# Reading a nanobody interface on Gem-associated protein 6

The target is Gem-associated protein 6: MNEWMKKGPLEWQDYTYKAVSVTASDKEYKGWVLTTDPVSANIVLVNFLEDGSMSVTGIMGHAVQTVEIVNEGDHSVREKLMHLFMSGDCKAYSPEDLEKRKNSLKKWLEKNHIPITEQRDSRKTLCVAGVLTIDPPYGPENCNSSNEIILSRVQDLIQGHLEASQ

The starting nanobody, numbered sequentially along its chain: EVQLVESGGGLVQAGGSLRLSCVASGITFRRFMMAWYRQPPGNERDWVATIRRKRTDYADSVKGRFTVSRDNAKNTLYLQMNSLEPEDTATYYCWDFNEIIWGQGTLVTVSS

Backbone model:
Amino acid sequence: MNEWMKKGPLEWQDYTYKAVSVTASDKEYKGWVLTTDPVSANIVLVNFLEDGSMSVTGIMGHAVQTVEIVNEGDHSVREKLMHLFMSGDCKAYSPEDLEKRKNSLKKWLEKNHIPITEQRDSRKTLCVAGVLTIDPPYGPENCNSSNEIILSRVQDLIQGHLEASQ
Amino acid sequence: EVQLVESGGGLVQAGGSLRLSCVASGITFRRFMMAWYRQPPGNERDWVATIRRKRTDYADSVKGRFTVSRDNAKNTLYLQMNSLEPEDTATYYCWDFNEIIWGQGTLVTVSS
């Protein structure tokens, strides 16, 4: 039983609504602690996405090596996290869902002769020739460009892709 | 890896203004959520302001005096601080909600 699993529910609650860095199975996971399962000690982390949705990651309690608090949060941040957890209105994506959405859109844009690159960052932003970015969760509202013609063209392609994927 | 470097701090008299900068490296053309925090001497870090795509939020204590903005082309976050008061004396930190990292901080001292 690792150090994390030995703590118990009262100590796990001290991490809730704080930003942490978790090392588990030799990998680093960063995010906001939404909850810790009192039976398994599994940690649920949240990462905010720009459109008000979120990425949700589950970390197996038995695989946890370290948990470091990076940001204690303040009252307003904790209220925001609690609202997201309790409301049920916020779209949530697993990391696997986001990866699938990214790869599907990348292939779609390439099929439509749009040159696309993936930036090497933790966000995995898609980039069109340095003039437009597409951020997770890769919908039309997640495009940004100062070129309105390219922006509209790419947004239409994304919308068509999402409709075809139903 | 993402790094955040703050600058623009210094000594200023009450009623004065300062503009802080936070330059980010290794980030995309566009940032999701970033914030400014401050740590007054001997106290905990307090939230100051948050910026998203087209929304900004401010702590009550700075609302109307401070403005957060960003220049995505330069990967830079700004904090314009006007009508500074001695209570604004603190080390100011840039925070990235997405990468879960802090900057190194820049000291602002407001003298009476």

Every structure and binding effect described here is a computer prediction, and none has been measured.

## CDR3 and the target's Arg123

Is binding to the target preserved in the nanobody's p.Asn98Pro variant? No, it is predicted to fall sharply. In the starting design, our template for now, Asn98 of CDR3 rests against the target's Arg123. With proline there, no reliable binding arrangement emerges. Proline restricts the backbone and lacks an amide hydrogen, so it may distort the loop. We keep the template.

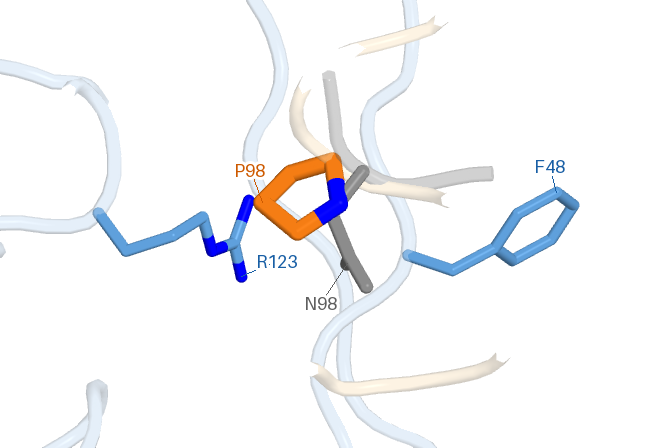
Here p.Asn98Pro is overlaid on the template's pose near target Phe48 and Arg123, with the old side chain gray, the new one orange and target residues blue. Throughout, dashed lines are the polar contacts of just the one model drawn; only those that persist from model to model count as bonds in the text.

Is the p.Glu99Gln variant, one step along CDR3, worth pursuing for binding? No, it is predicted to bind far worse. Glu99 hydrogen-bonds to target Ser122 and, through its own backbone, to target Lys30, whereas the variant cannot be placed with confidence. Glutamine has nearly the same shape but no charge, which suggests that a negative group matters near the target's Arg123.

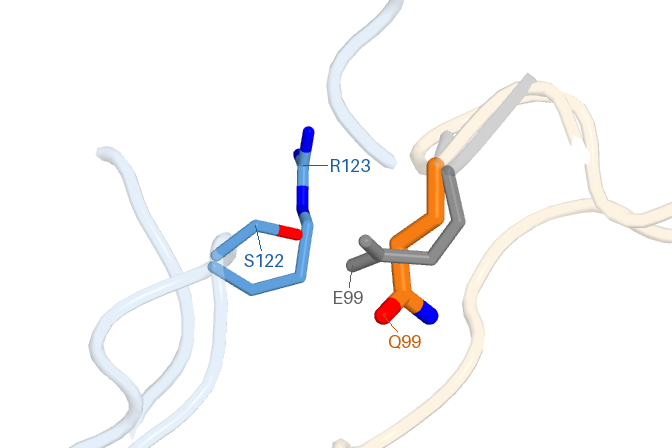
The p.Glu99Gln substitution is overlaid on the template's pose beside target Ser122 and Arg123.

## The hypervariable loops and the target's strands

Do p.Thr28Asn and p.Phe29Gln together leave binding intact? No, they severely impair it in the prediction. In the template's CDR1, Thr28 lies against target Asp121 and Phe29 against target Thr133. The variant has no dependable pose. Trading both for polar amides may weaken that packing or disturb the loop, but we cannot separate their effects.

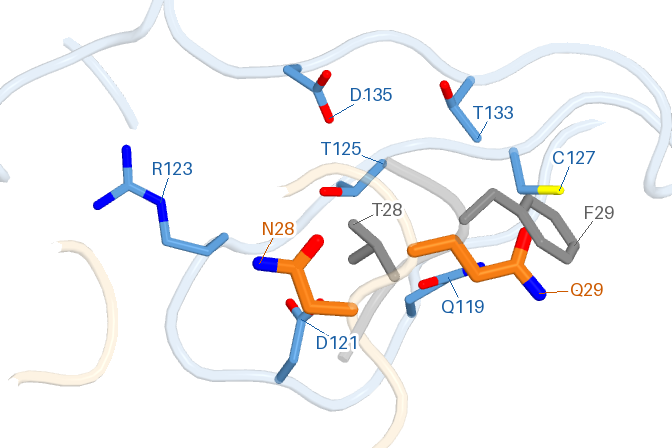
Both p.Thr28Asn and p.Phe29Gln are overlaid on the template's pose near target Asp121, Arg123 and Thr133.

Should we consider the variant with p.Phe29Tyr and p.Arg53Gly a downgrade from the template? Yes, a steep predicted downgrade. Phe29 contacts target Thr133, while Arg53 in CDR2 leans on target Glu50 and hydrogen-bonds to the backbone of target Glu141 and Cys143. Glycine has no side chain to do that work, and tyrosine adds a hydroxyl to the ring at 29. No convincing complex forms in the model, and either substitution could be responsible.

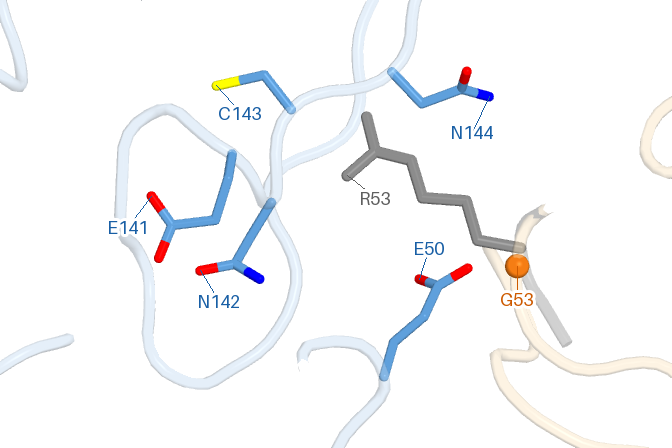
The p.Arg53Gly substitution is overlaid on the template's pose near target Glu50, Glu141 and Cys143.

Is binding preserved when p.Arg53Gly is paired with p.Phe97Tyr? Preserved and greatly improved, the prediction says. Phe97 in CDR3 simply packs against target Trp32. Tyr97 keeps that contact, adds a backbone hydrogen bond to Trp32, reaches target Val77 and hydrogen-bonds to target Asp74. A ring with a polar tip plausibly suits a site that is aromatic on one side and acidic on the other. Gly53 makes no lasting contact.

The whole nanobody also shifts. Its Met33 meets target Ser76, and its Tyr37 and Asp57 hydrogen-bond to target Asp74 and His75, respectively. Meanwhile, binder Phe32, Asn98 and Glu99 give up their respective contacts with target Glu50, Arg123 and Ser122. Tyrosine is a tempting explanation, but releasing Arg53 may help the shift, and neither is tested alone. This variant becomes the template.

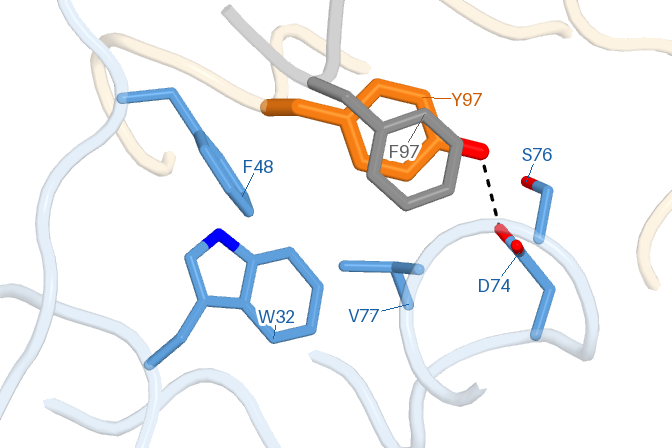
The p.Phe97Tyr substitution appears among target Trp32, Phe48, Asp74, Ser76 and Val77.

Is p.Ile100Met, in CDR3, worth pursuing? No, its modelled binding is weaker. Ile100 nestles against the target's strands at Ala19, Lys30, Gly31, Trp32 and Val70, and its backbone hydrogen-bonds to Lys30. Methionine keeps most of the packing but loses Val70 and that bond. The pose moves, also costing the binder its Tyr97 backbone bond and its Met33 and Asp57 contacts with the target's helix. A long, flexible side chain may seat the loop less well than a compact, branched one. Isoleucine stays.

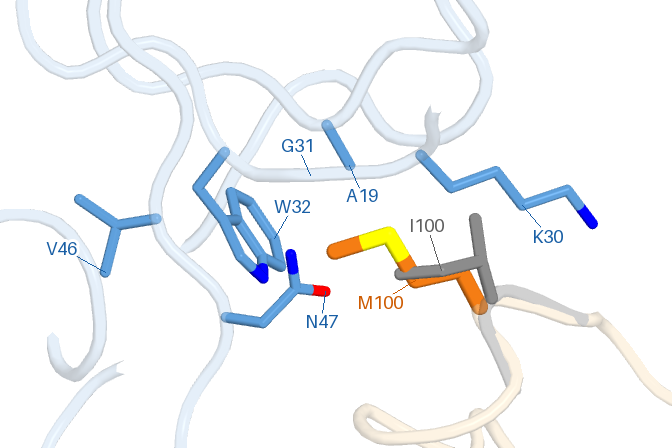
The p.Ile100Met substitution is shown near target Ala19, Lys30, Gly31 and Trp32, with the template overlaid on the variant's pose.

Does p.Trp95His, at the base of CDR3, leave binding intact? Yes, predicted binding is essentially untouched. Trp95 covers target Ala19, Trp32, Val70 and Asn71, while the smaller histidine contacts only Asn71, to which it adds a hydrogen bond. Elsewhere, binder Arg52 gains a salt bridge with target Glu79 and a bond to the backbone of target Ser76, and binder Asp57 switches from target His75 to Ser76. These polar gains may offset the lost packing. With no net benefit, the template keeps tryptophan.

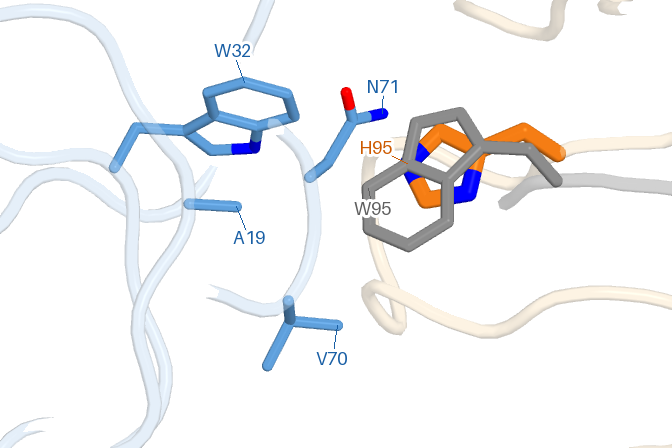
The p.Trp95His substitution faces target Ala19, Trp32, Val70 and Asn71.

## CDR1 and the target's Glu50

Should p.Phe32His count as a downgrade from the template? No, it is a large predicted upgrade. The binder's Phe32 only grazes Glu50, on a target loop, whereas histidine hydrogen-bonds to it. Histidine keeps a flat ring and adds a donor, which probably serves a carboxylate better than a plain hydrocarbon does. The pose adjusts so that binder Arg31 also packs against Glu50 and binder Glu99 forms a salt bridge with target Arg123. We carry His32 into the template.

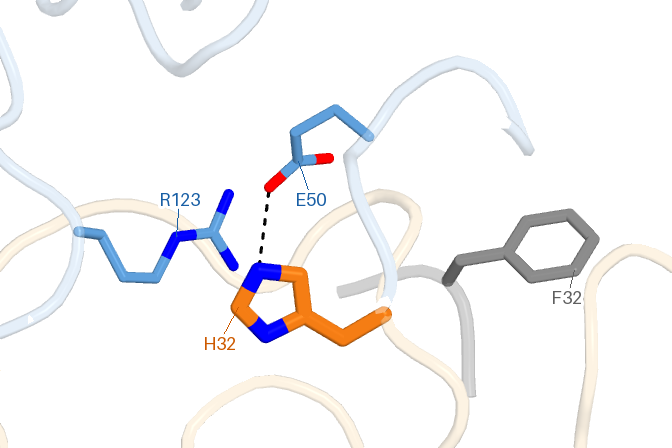
The p.Phe32His substitution is shown with target Glu50 and Arg123, the earlier design overlaid on the variant's pose.

Is binding preserved with p.Arg31Leu and p.Met33Arg, on either side of that histidine? No, the model has it reduced. Leu31 still touches target Glu50 but loses arginine's hydrogen bond to the backbone of target Glu141. Met33 packs against Ser76 and Lys80 on the target's helix, whereas Arg33 keeps only Lys80 and brings one positive charge close to another. Binder Thr50 also leaves target Ser76, and the Glu99 salt bridge disappears. Repulsion is a plausible cause, though the substitutions come together. Neither is kept.

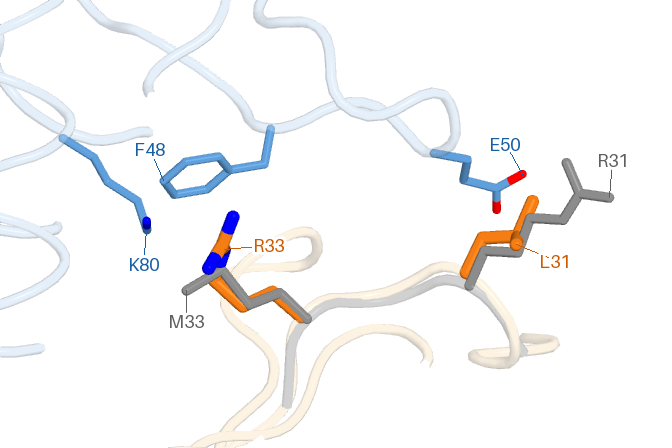
Both p.Arg31Leu and p.Met33Arg are shown near target Phe48, Glu50 and Lys80, with the template overlaid on the variant's pose.

Is p.Arg31His by itself worth pursuing? Not for binding, which is predicted to be about unchanged. Like leucine, histidine retains the packing on target Glu50 and loses the bond to target Glu141. That bond therefore looks dispensable, which casts more suspicion on Arg33 in the previous variant without clearing Leu31. The template retains Arg31.

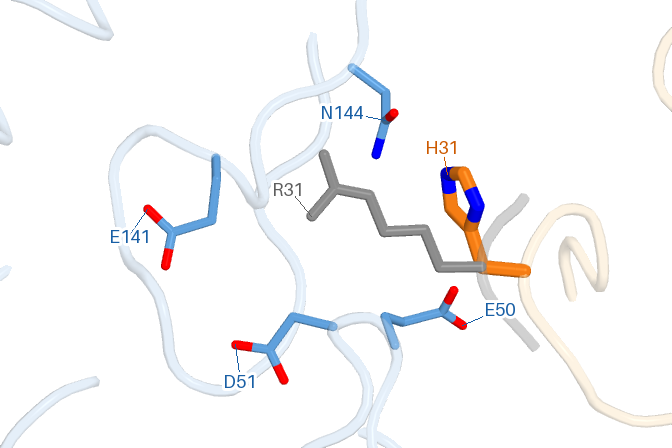
The p.Arg31His substitution sits near target Glu50, Asp51, Glu141 and Asn144.

## Between the target's Trp32 and Asp74

Does p.Tyr97Pro leave binding intact? No, the predicted damage is severe. In the present template, Tyr97 packs against target Trp32, Phe48, Asp74 and Val77, with hydrogen bonds to Trp32 and Asp74. Proline removes the aromatic ring and hydroxyl while constraining the backbone, and the variant finds no trustworthy pose. Lost packing and a distorted loop could both contribute.

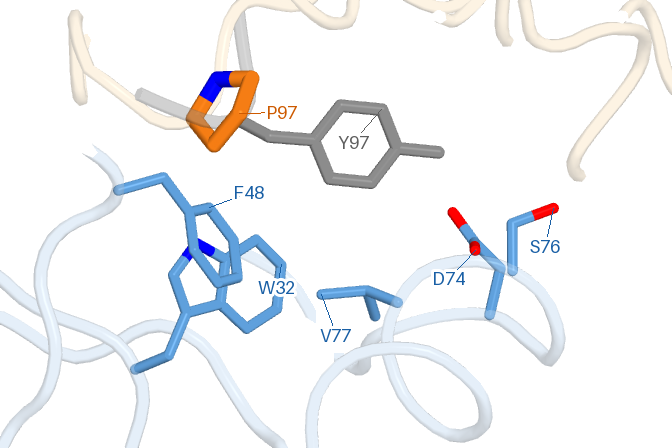
The p.Tyr97Pro substitution is overlaid on the template's pose among target Trp32, Phe48, Asp74 and Val77.

Should we regard p.Tyr97Gly as a downgrade? Yes, a major one in the model. All of tyrosine's contacts vanish, and the nanobody adopts a different pose in which Gly97 merely brushes target Ile150. Since flexible glycine fares badly just as rigid proline does, the likeliest shared cause is the missing side chain. Tyr97 appears to anchor this interface, and it stays.

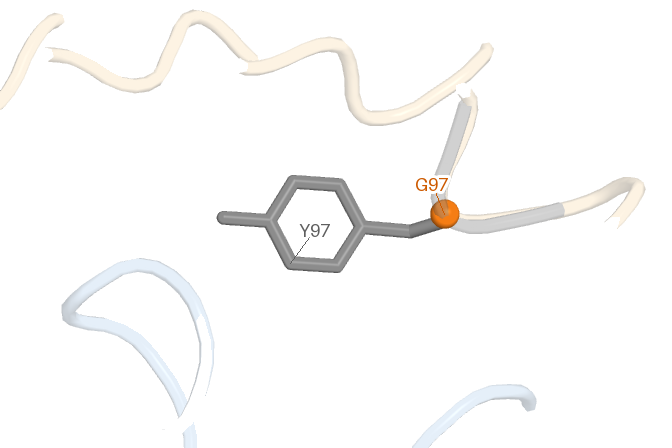
The p.Tyr97Gly substitution is shown with the template overlaid on the variant's pose and no target residue near enough to draw.

## Across the binding face, from CDR1 to the target's helix

Is binding preserved in the p.Thr28Ile variant? Yes, essentially preserved, according to the prediction. In the current pose, Thr28 makes only glancing contact with target Glu50, and isoleucine packs against target Asn144 instead. A little hydrophobic surface against a polar loop apparently earns nothing, so the template is unchanged.

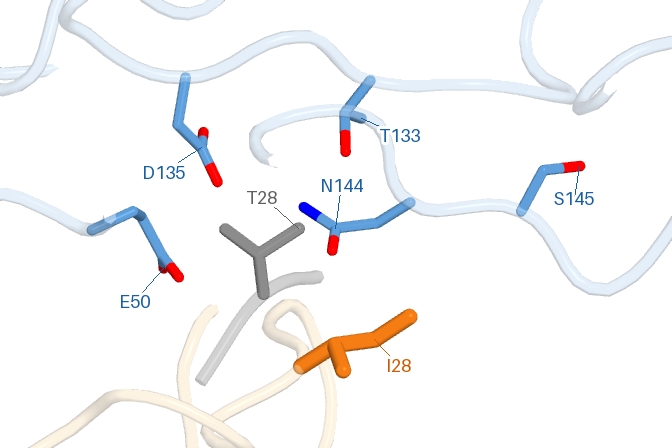
The p.Thr28Ile substitution lies near target Glu50, Thr133 and Asn144.

Is p.Gly26Ser, at the start of CDR1, worth pursuing? Not for binding, since the computed result is much the same. Neither glycine nor serine makes a persistent contact with the target. The loop seems to accept a small side chain here, but the new hydroxyl finds no target partner, and we keep glycine.

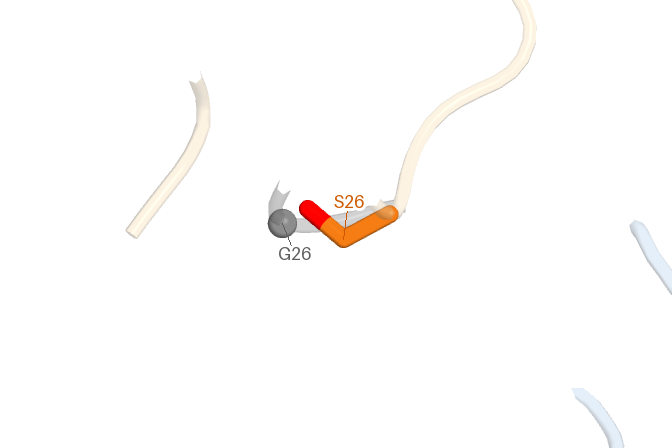
The p.Gly26Ser substitution is shown with no target residue close enough to draw.

Does p.Trp95Val leave binding intact? No, it is predicted to impair binding badly. Tryptophan's broad ring spans target Ala19, Trp32, Val70 and Asn71, and with valine the complex cannot be modelled reliably. Recall that histidine is tolerated here, although in an earlier template. Valine offers neither a flat ring nor a side-chain hydrogen bond to Asn71, so being hydrophobic is apparently not enough. Trp95 remains.

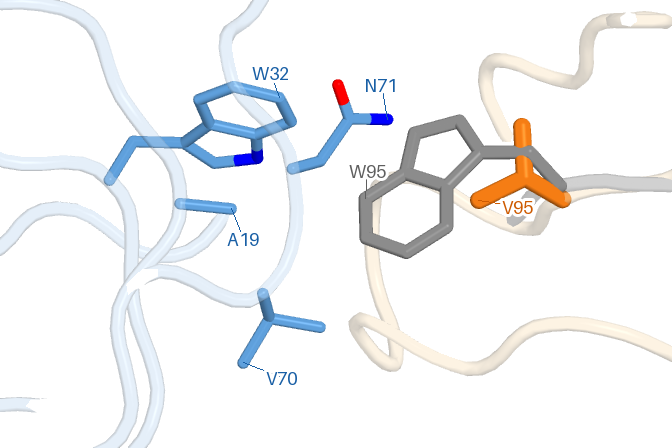
The p.Trp95Val substitution is overlaid on the template's pose beside target Ala19, Trp32, Val70 and Asn71.

Should p.Ile100Val be considered a downgrade? No, it is essentially a lateral move in predicted binding. Valine gives up isoleucine's packing on target Ala19, Gly31, Trp32 and Val70, but keeps both the packing and the backbone hydrogen bond at target Lys30. Methionine keeps more packing, loses that bond and fares worse. We can infer that a β-branched residue holding the backbone in place matters more here than bulk. The template keeps Ile100.

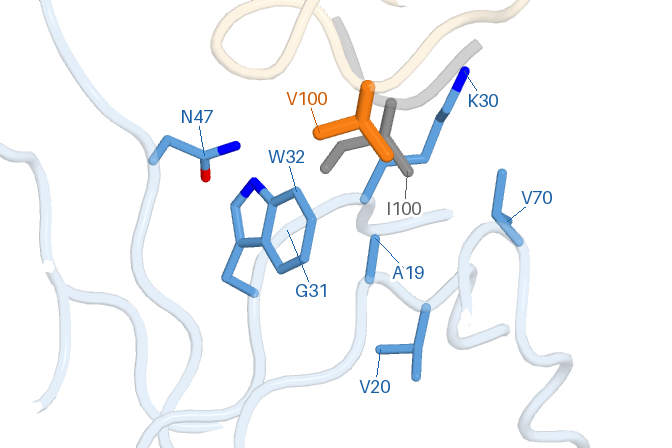
The p.Ile100Val substitution appears beside target Ala19, Lys30, Gly31, Trp32 and Val70.

Is binding preserved with p.Phe29Ser? Yes, the prediction hardly moves. Phe29 touches target Thr133 in the starting design, but in the current pose neither it nor serine holds a target contact. The earlier losses involving position 29 come with second substitutions and a different template, so they need not conflict with this result. A position's importance can depend on the pose. Serine is not adopted.

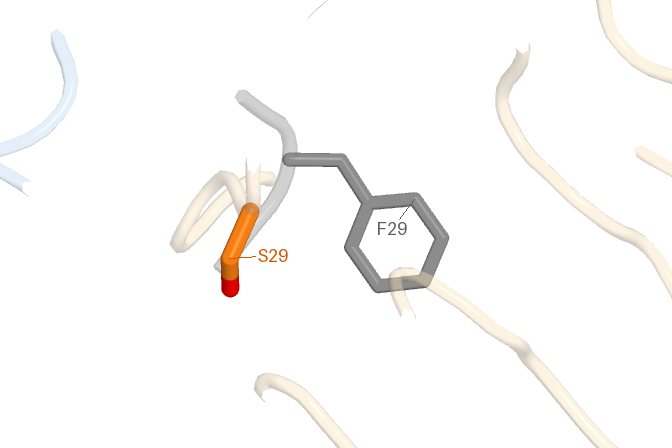
The p.Phe29Ser substitution is shown with the template overlaid on the variant's pose and no target residue within drawing range.

Is p.Asp57Ile, in CDR2, worth pursuing? Not for binding, which is expected to stay about level. Asp57 hydrogen-bonds to His75 on the target's helix, while isoleucine only skims target Ser76. The bond seems to contribute little, perhaps because water competes well for such polar groups. The template keeps aspartate.

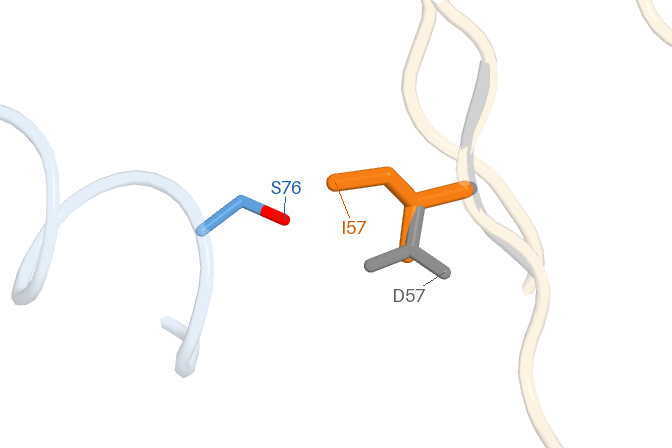
The p.Asp57Ile substitution is shown beside target Ser76, with the template overlaid on the variant's pose.

## What the target asks of a binder

The best design carries p.Phe32His, p.Arg53Gly and p.Phe97Tyr. It is predicted to bind far better than the starting nanobody, with a confidently modelled interface.

Its sequence is: EVQLVESGGGLVQAGGSLRLSCVASGITFRRHMMAWYRQPPGNERDWVATIRGKRTDYADSVKGRFTVSRDNAKNTLYLQMNSLEPEDTATYYCWDYNEIIWGQGTLVTVSS

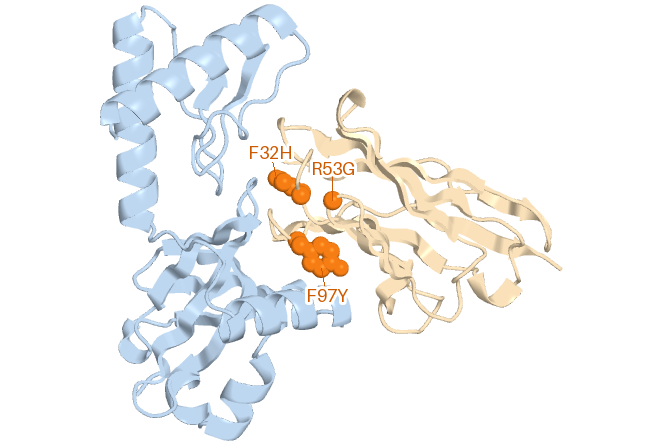
The final complex shows the target in pale blue and the binder in pale orange, with side chains that differ from the start as orange spheres.

The predictions favor a binder whose CDR3 lies against the target's strands around Trp32. They favor tyrosine at binder position 97, packing on target Trp32, Phe48 and Val77 while hydrogen-bonding to Asp74. Position 95 appears to need a ring, tryptophan or histidine, and position 100 a β-branched residue that preserves the backbone bond to target Lys30. Framework residues support this core, with binder Tyr37 and Trp47 at target Asp74, and Trp102 at target Val70 and Asn71.

Around the core, the predictions favor matched polar partners: binder His32 for target Glu50, and a negative charge at binder position 99 for target Arg123. Binder positions 26, 28, 29, 31 and 57 tolerate the single substitutions tried in the final pose, without gain. The models argue against proline at 97 or 98, glycine at 97, valine at 95, glutamine at 99 and methionine at 100. More tentatively, they favor keeping position 33 uncharged where it faces the target's Lys80.